# Mutating a nanobody against a Solimonas fluminis replication-associated protein

The target is the replication-associated protein ORF2/G2P domain-containing protein from Solimonas fluminis, possibly just one domain of it.

Target sequence: MLRAWVDFLVDTDLPIFATLTFRRPVTQRTALRSFREMIDFTNRKLYGTRCWKKPNLLLRWAVVVERGVEGLLHVHALLDAPERDLVLATRHLERVWRKYQGIAQIGPVRSSERCVRYLCKTLPQDGQVELSRNLKKFPK

Starting nanobody, numbered sequentially along the chain: EVQLVESGGGLVQTGDSLRLSCAASGSLSNLIYMAWFRQAPGKQRELVARVRNSGSLVYADFAKVRFTISRDTAKQTVYLQMSSLRPEDTAVYYCAVTLLSGNYWGQGTQVTVSS

This is the structural model for those sequences.
Amino acid sequence: MLRAWVDFLVDTDLPIFATLTFRRPVTQRTALRSFREMIDFTNRKLYGTRCWKKPNLLLRWAVVVERGVEGLLHVHALLDAPERDLVLATRHLERVWRKYQGIAQIGPVRSSERCVRYLCKTLPQDGQVELSRNLKKFPK
Amino acid sequence: EVQLVESGGGLVQTGDSLRLSCAASGSLSNLIYMAWFRQAPGKQRELVARVRNSGSLVYADFAKVRFTISRDTAKQTVYLQMSSLRPEDTAVYYCAVTLLSGNYWGQGTQVTVSS
Repeated sequence: MLRAWVDFLVDTDLPIFATLTFRRPVTQRTALRSFREMIDFTNRKLYGTRCWKKPNLLLRWAVVVERGVEGLLHVHALLDAPERDLVLATRHLERVWRKYQGIAQIGPVRSSERCVRYLCKTLPQDGQVELSRNLKKFPK
Repeated sequence: EVQLVESGGGLVQTGDSLRLSCAASGSLSNLIYMAWFRQAPGKQRELVARVRNSGSLVYADFAKVRFTISRDTAKQTVYLQMSSLRPEDTAVYYCAVTLLSGNYWGQGTQVTVSS
């Protein structure tokens, strides 16, 4: 189970890793909703309000919510955008999160296996990975 | 900030090989990828190959067999080894570096392949 997740996510080759925090306590449901709202805003900003009609242009992502040291939830994500849009996409993601939620630490993946294992570290206990729809089309 | 210097272009014959080099000066903080693009007259600039910070590689379909991208991290240099060159490979080849802070392009180096 865990190795299948690691192998799958490494194979997706998502080039951006993000750690996203909240300025106050939130539930896991709120954390995931906040992440998805940031993604949706960014997609609309890049590609217009009808961006869902071109799913190959949308951000690809995998996300896990976990507890931080102080008990506040953190969001860890792997992300991709079309290469020509990647810089602008990451700047929109960063700006939106920092405006409404908390700290956004976004950087390039240095080792796909290490980043994926880090993202998946809580899955055996109580974690879940949520995937963008355009990433799930390849899980077989 | 970041300056890219390409070298290795020139005039060659069909079937020849060339090695392009691109050296980056300045800091490559938050590097996402280094890449080669090309642009033939009247055509759009197209990706040839890229290497991500993680080391993963992507090649355009036309490049998969004949071209090899590699990176020397210590020298901040990316290479494109081109073999079995054809007239349709004639283009200006551009080095590109993408950081989280922005995109940087070299001036381009001309590759001309005669029949």

Nothing here was measured in the laboratory: all structures and binding effects are computational predictions.

## CDR2 and CDR3 at the target's loops and helix

Round 1 makes S54T in CDR2, and predicted affinity climbs sharply. Ser54 only grazes the target, whereas Thr54 hydrogen-bonds to the target's Asp13 and rests against its Pro15 and Val109. Threonine keeps the hydroxyl and adds a methyl group, which plausibly fills this space better. The binder's neighboring Asn53 also gains hydrogen bonds to the target backbone, although its Arg50 loses a salt bridge to Asp13. This variant becomes the working design.

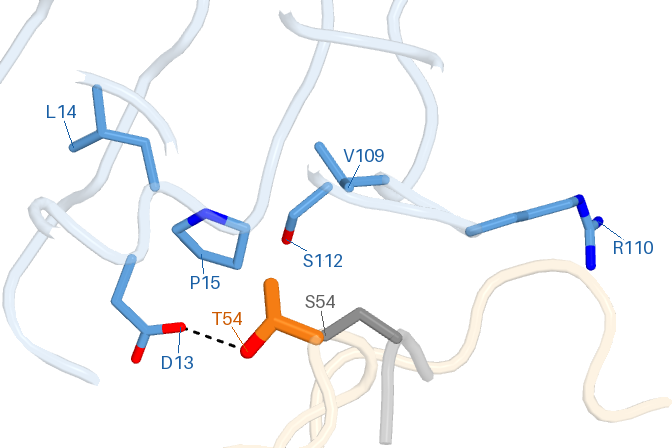
S54T, with the old side chain in gray, the new one in orange, and target residues including Asp13, Pro15 and Val109 in blue. Throughout, dashed lines are the polar contacts of just the one model drawn; a bond that most other predictions lack is treated as absent in the text.

Round 2 tests T98A in CDR3, which loses to the working design on predicted affinity. Both threonine and alanine just brush Val87, on a target helix, so the local contacts do not explain the loss. Farther away, CDR1 rearranges its packing and gives up a backbone hydrogen bond to the target's Arg110. Thr98 stays.

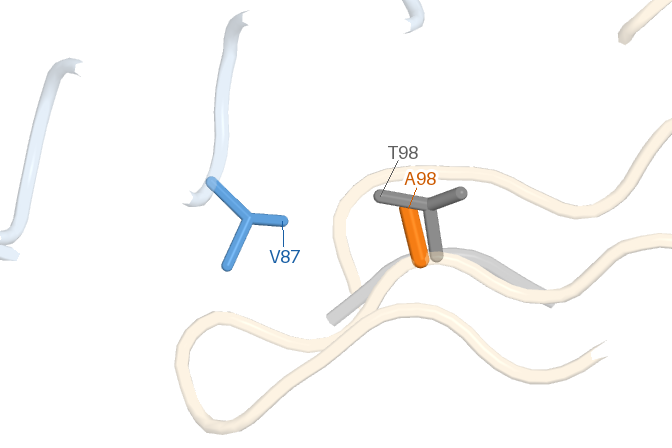
T98A beside the target's Val87.

If we introduce T54N in CDR2 and G102R in CDR3 for round 3, the model shows looser binding. Asn54 hydrogen-bonds to the target's Asp13 and Ser112 but lacks threonine's nonpolar contacts with Pro15 and Val109. Arg102, like glycine, hardly reaches the target's Val87. The binder's Arg52 also loses salt bridges to Asp80 and Glu83. This round cannot apportion the blame, and neither mutation is kept.

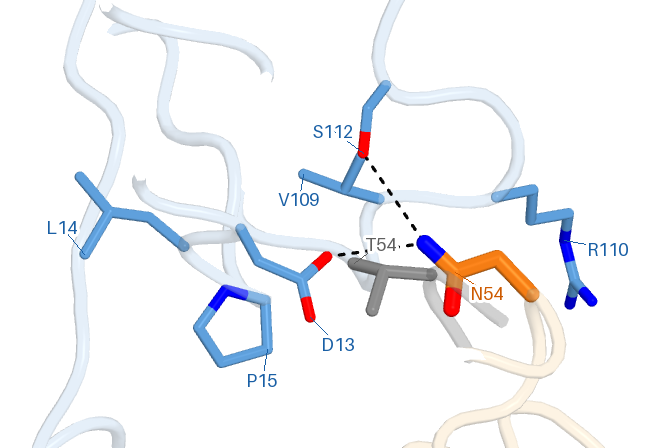
T54N among the target's Asp13, Pro15, Val109 and Ser112.

Where T98G is made in CDR3, in round 4, computed affinity rises. Threonine's faint contact with the target's Val87 disappears, and the binder's Leu100 leaves the target's Thr90, so added contact is not the explanation. Since alanine did worse, smaller is not simply better either. Glycine may permit a loop shape that the other two resist. Gly98 joins the working design.

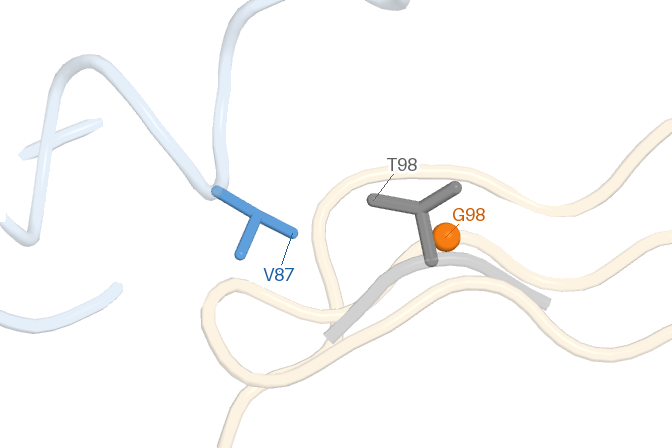
T98G next to the target's Val87.

## Around the acidic patch and Val87

Round 5 pairs S29E in CDR1 with R52Y in CDR2, and the variant loses heavily on predicted affinity. Beforehand, Ser29 makes a backbone hydrogen bond to the target's Arg110, while Arg52 forms salt bridges with its acidic Asp13, Asp80 and Glu83. Afterward, the model cannot place the binder reliably, leaving no new contacts to interpret. Both mutations are dropped.

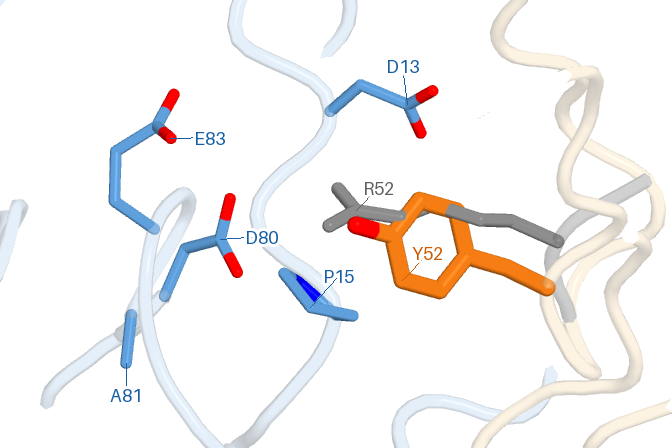
R52Y with the target's Asp13, Pro15, Asp80 and Glu83.

Introducing V58K in CDR2 and N103L in CDR3 for round 6 gives tighter modelled binding. Neither original residue holds a steady contact. Now Lys58 forms a salt bridge with the target's Glu83, and Leu103 lies against its Arg84 and Val87. Both pairings make chemical sense: a positive charge meets an acid, and a hydrophobic side chain covers valine and, probably, arginine's hydrocarbon stem. CDR1 contacts shift too. Neither mutation can take sole credit, and both enter the working design.

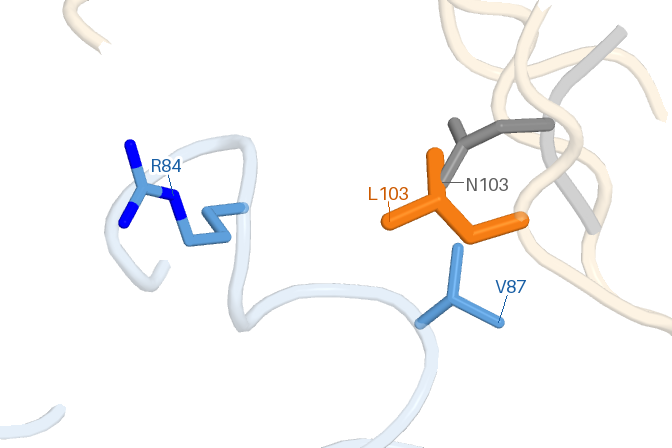
N103L against the target's Arg84 and Val87.

With R50I in CDR2, round 7 sees predicted affinity fall steeply. In the working design, Arg50 forms salt bridges with the target's Asp13 and Glu83. Ile50 still touches Glu83 but offers it neither a charge nor a hydrogen bond. Covering a carboxylate without giving it a polar partner is usually costly, and may be so here. Arg50 stays.

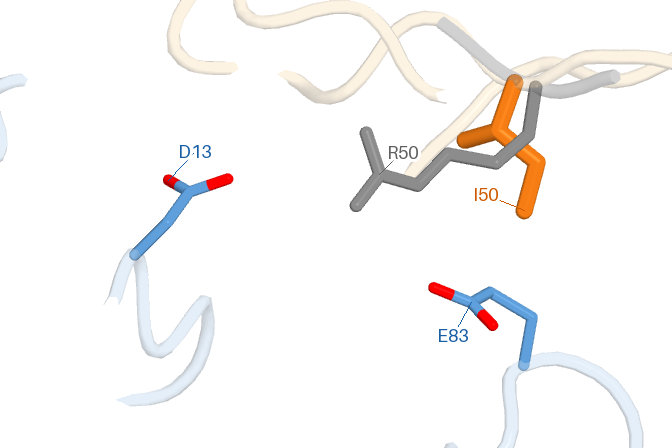
R50I facing the target's Asp13 and Glu83.

Round 8 tries R50T at the same CDR2 site, and it roughly ties the working design on predicted affinity. Both of arginine's salt bridges go, as does that of the binder's Lys58, but Thr50 hydrogen-bonds to the target's Glu83. Threonine and isoleucine both branch near the backbone, so their contrast suggests that this position needs a hydrogen-bond donor more than a charge. With no gain, Arg50 remains.

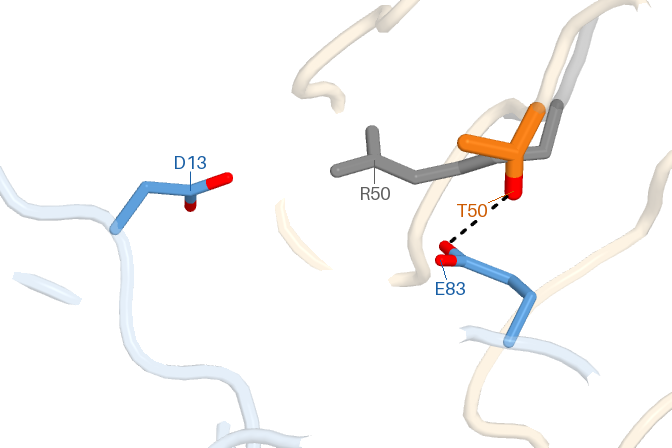
R50T near the target's Asp13 and Glu83.

If we introduce R52Y alone in CDR2, as round 9 does, the prediction is much looser binding. Arg52 forms salt bridges with the target's Asp13 and Asp80, hydrogen-bonds to the Asp13 backbone and leans on Pro15. Tyr52 retains only the Pro15 contact. The binder's Tyr33 and Arg45 also lose their hold on the target helix, hinting that the rigid ring disturbs the wider fit. This mutation is discarded, and could by itself account for the loss in round 5.

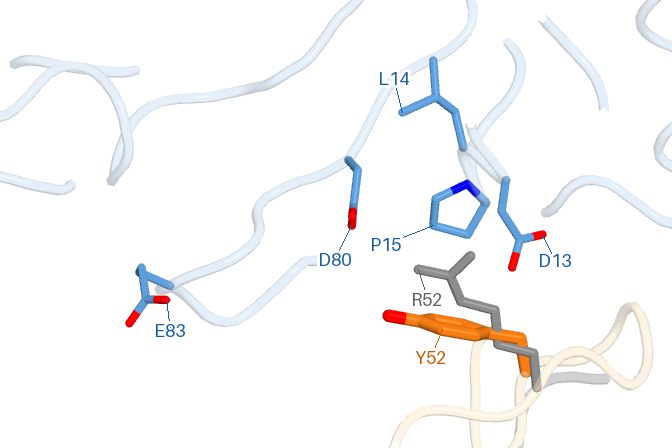
R52Y beside the target's Asp13, Pro15, Asp80 and Glu83.

Where G102R is made alone in CDR3, in round 10, predicted affinity is preserved. Arginine, like glycine, only skims the target's Val87 and finds no charged partner. That points to T54N as the likelier problem in round 3, although the working design has changed since then. Gly102 is retained.

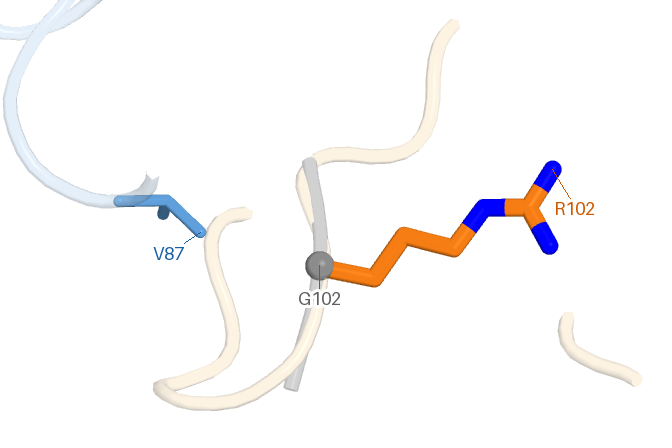
G102R near the target's Val87.

## Along the target helix

In round 11, the CDR1 variant Y33H trails the working design on computed affinity. Tyr33 rests against the target's Glu83 and hydrogen-bonds to its backbone. His33 keeps the contact but not the bond, probably because its shorter side chain cannot reach as far as tyrosine's hydroxyl. Tyr33 stays.

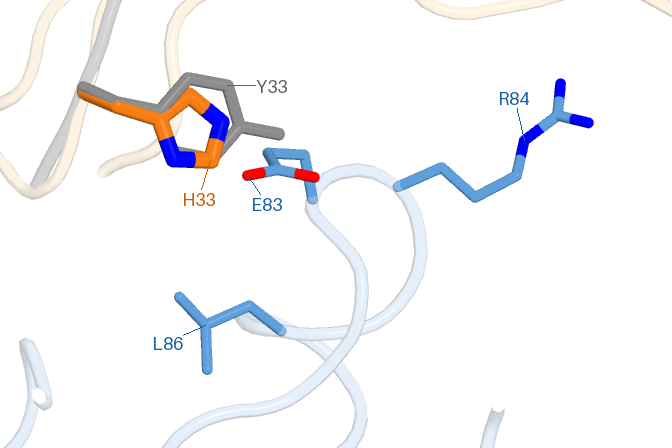
Y33H alongside the target's Glu83, Arg84 and Leu86.

Introducing G98E in CDR3 for round 12 gives far looser predicted binding. Gly98 at most brushes the target's Val87, whereas Glu98 presses against it, putting a charge beside a nonpolar surface. The binder shifts position, and its Asn30 and Tyr33 lose hydrogen bonds to the target. More contact is no help here, perhaps because it displaces better interactions. Gly98 stays.

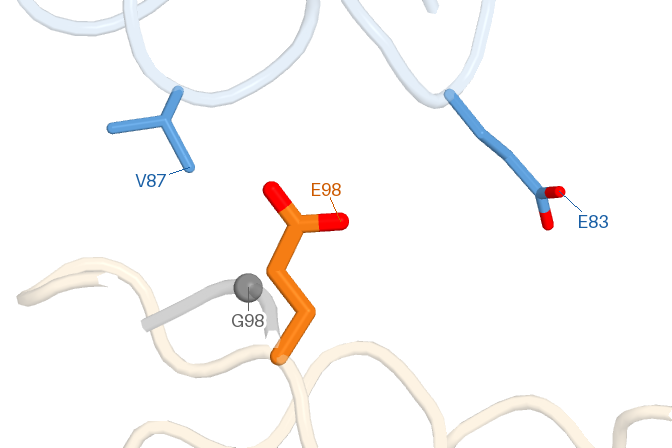
G98E with the target's Glu83 and Val87.

## CDR2 at the target's loops

Where T54L is made in CDR2, in round 13, modelled affinity holds about level. By now, Thr54's steady contact is with the target's Arg110. Leu54 spreads along the loop from Val109 to Ser112, while the binder's Leu100 loses the target's Ile106. Since leucine does about as well as threonine, nonpolar contact seems to matter more here than the hydroxyl. The working design keeps Thr54.

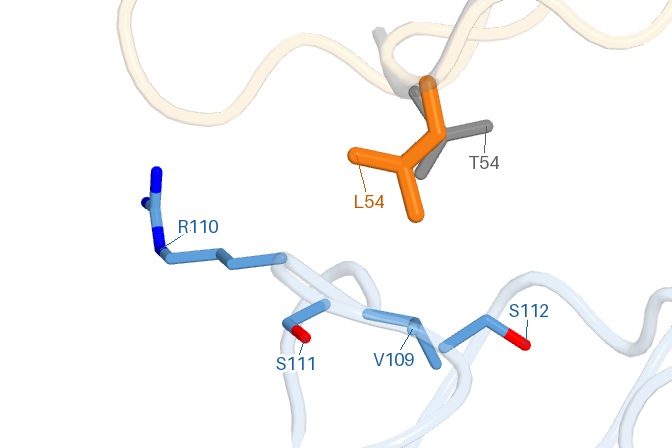
T54L along the target's Val109, Arg110, Ser111 and Ser112.

Round 14 tests R52I in CDR2, which comes out about even with the working design on predicted affinity. Like tyrosine, Ile52 keeps the contact with the target's Pro15 and loses the polar bonds to Asp13 and Asp80. Lost charge alone therefore cannot explain tyrosine's result. Shape is a likelier cause, since the more compact isoleucine leaves the helix contacts of the binder's Tyr33 and Arg45 intact. Arg52 remains.

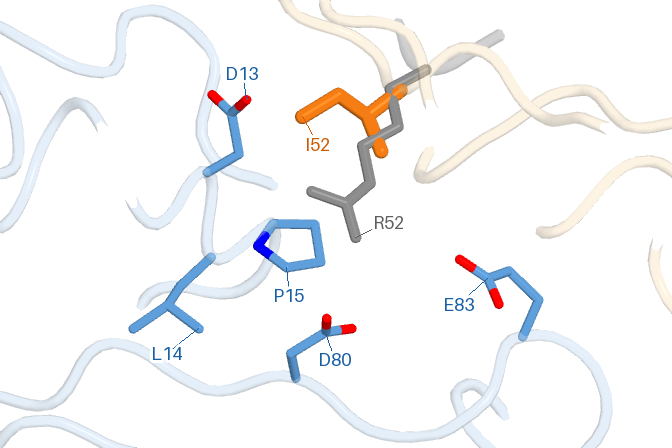
R52I near the target's Asp13, Pro15 and Asp80.

## CDR3, CDR1 and CDR2 around the edges

If we introduce L103V in CDR3 for round 15, the model shows much looser binding. Leu103 spans the target's Arg84 and Val87, which lie one helical turn apart. Valine, a carbon shorter, reaches only Val87. Both side chains are hydrophobic, so reach appears to be what counts. Leu103 stays.

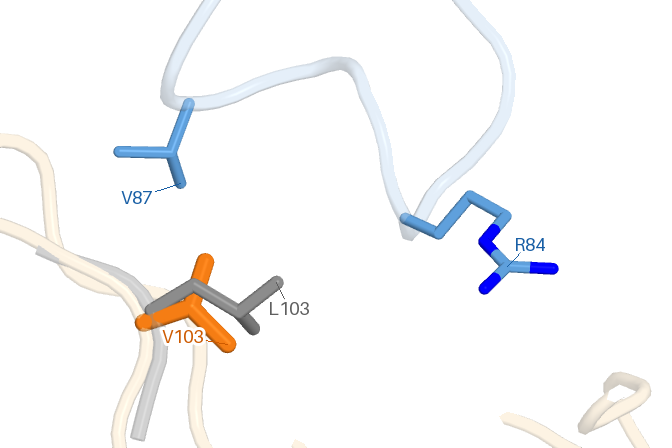
L103V beside the target's Arg84 and Val87.

With L31I in CDR1 and N53I in CDR2, round 16 sees predicted affinity slip. Binder residue 31 has little contact with the target's Pro108 either way. Asn53 hydrogen-bonds to the backbone of the target's Val109, which isoleucine's side chain cannot do, and Ile53 merely grazes Val109 and Arg110. The lost bond is a plausible cause, but the mutations are not tested separately. Neither is kept.

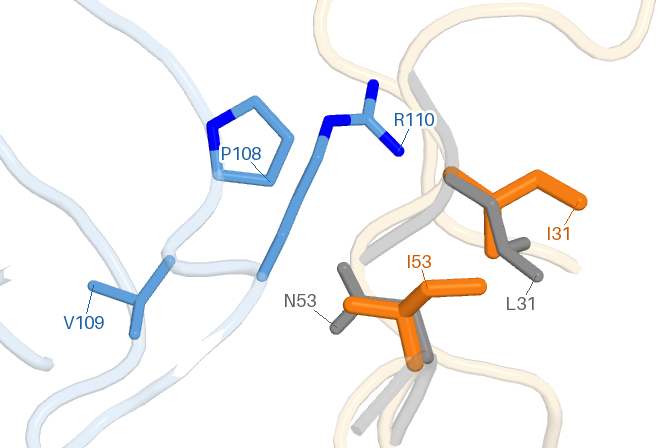
N53I and L31I with the target's Pro108, Val109 and Arg110.

## The whole interface

The best design is the one from round 6, carrying S54T, V58K, T98G and N103L. It is predicted to bind far better than the starting nanobody, and its interface is modelled with confidence.

Final sequence: EVQLVESGGGLVQTGDSLRLSCAASGSLSNLIYMAWFRQAPGKQRELVARVRNTGSLKYADFAKVRFTISRDTAKQTVYLQMSSLRPEDTAVYYCAVGLLSGLYWGQGTQVTVSS

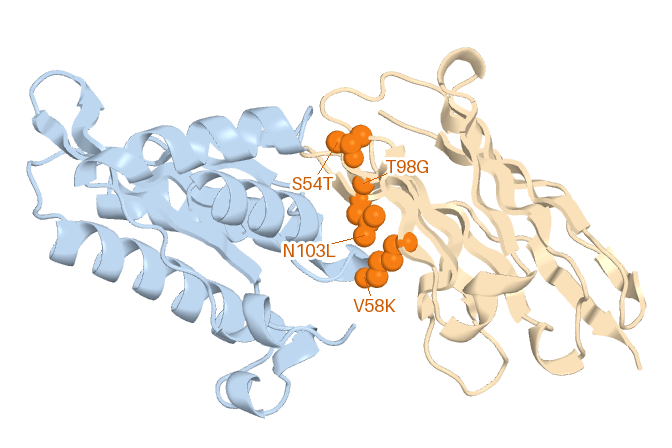
The final complex, with the target in pale blue, the binder in pale orange and the mutated side chains as orange spheres.

## What the predictions favor for this target

At the target's acidic patch of Asp13, Asp80 and Glu83, the predictions favor polar partners, supplied by the binder's Arg50, Arg52, Ser56 and Lys58. Individual salt bridges can be spared. Position 50 accepts arginine or threonine, both hydrogen-bond donors, but isoleucine should be avoided. Position 52 accepts arginine or isoleucine against the target's Pro15, but not tyrosine's ring.

Along the target helix, they favor reach: tyrosine rather than histidine at binder position 33 to bond with the Glu83 backbone, and leucine rather than valine at 103 to cover Arg84 and Val87. Position 98 does best as glycine and worst as glutamate, while 102 tolerates glycine or arginine.

At the target's loop around Val109 and Arg110, they favor some nonpolar bulk at binder position 54, from threonine or leucine. Less certainly, they favor keeping Asn53 for its hydrogen bond to the target backbone and avoiding asparagine at 54.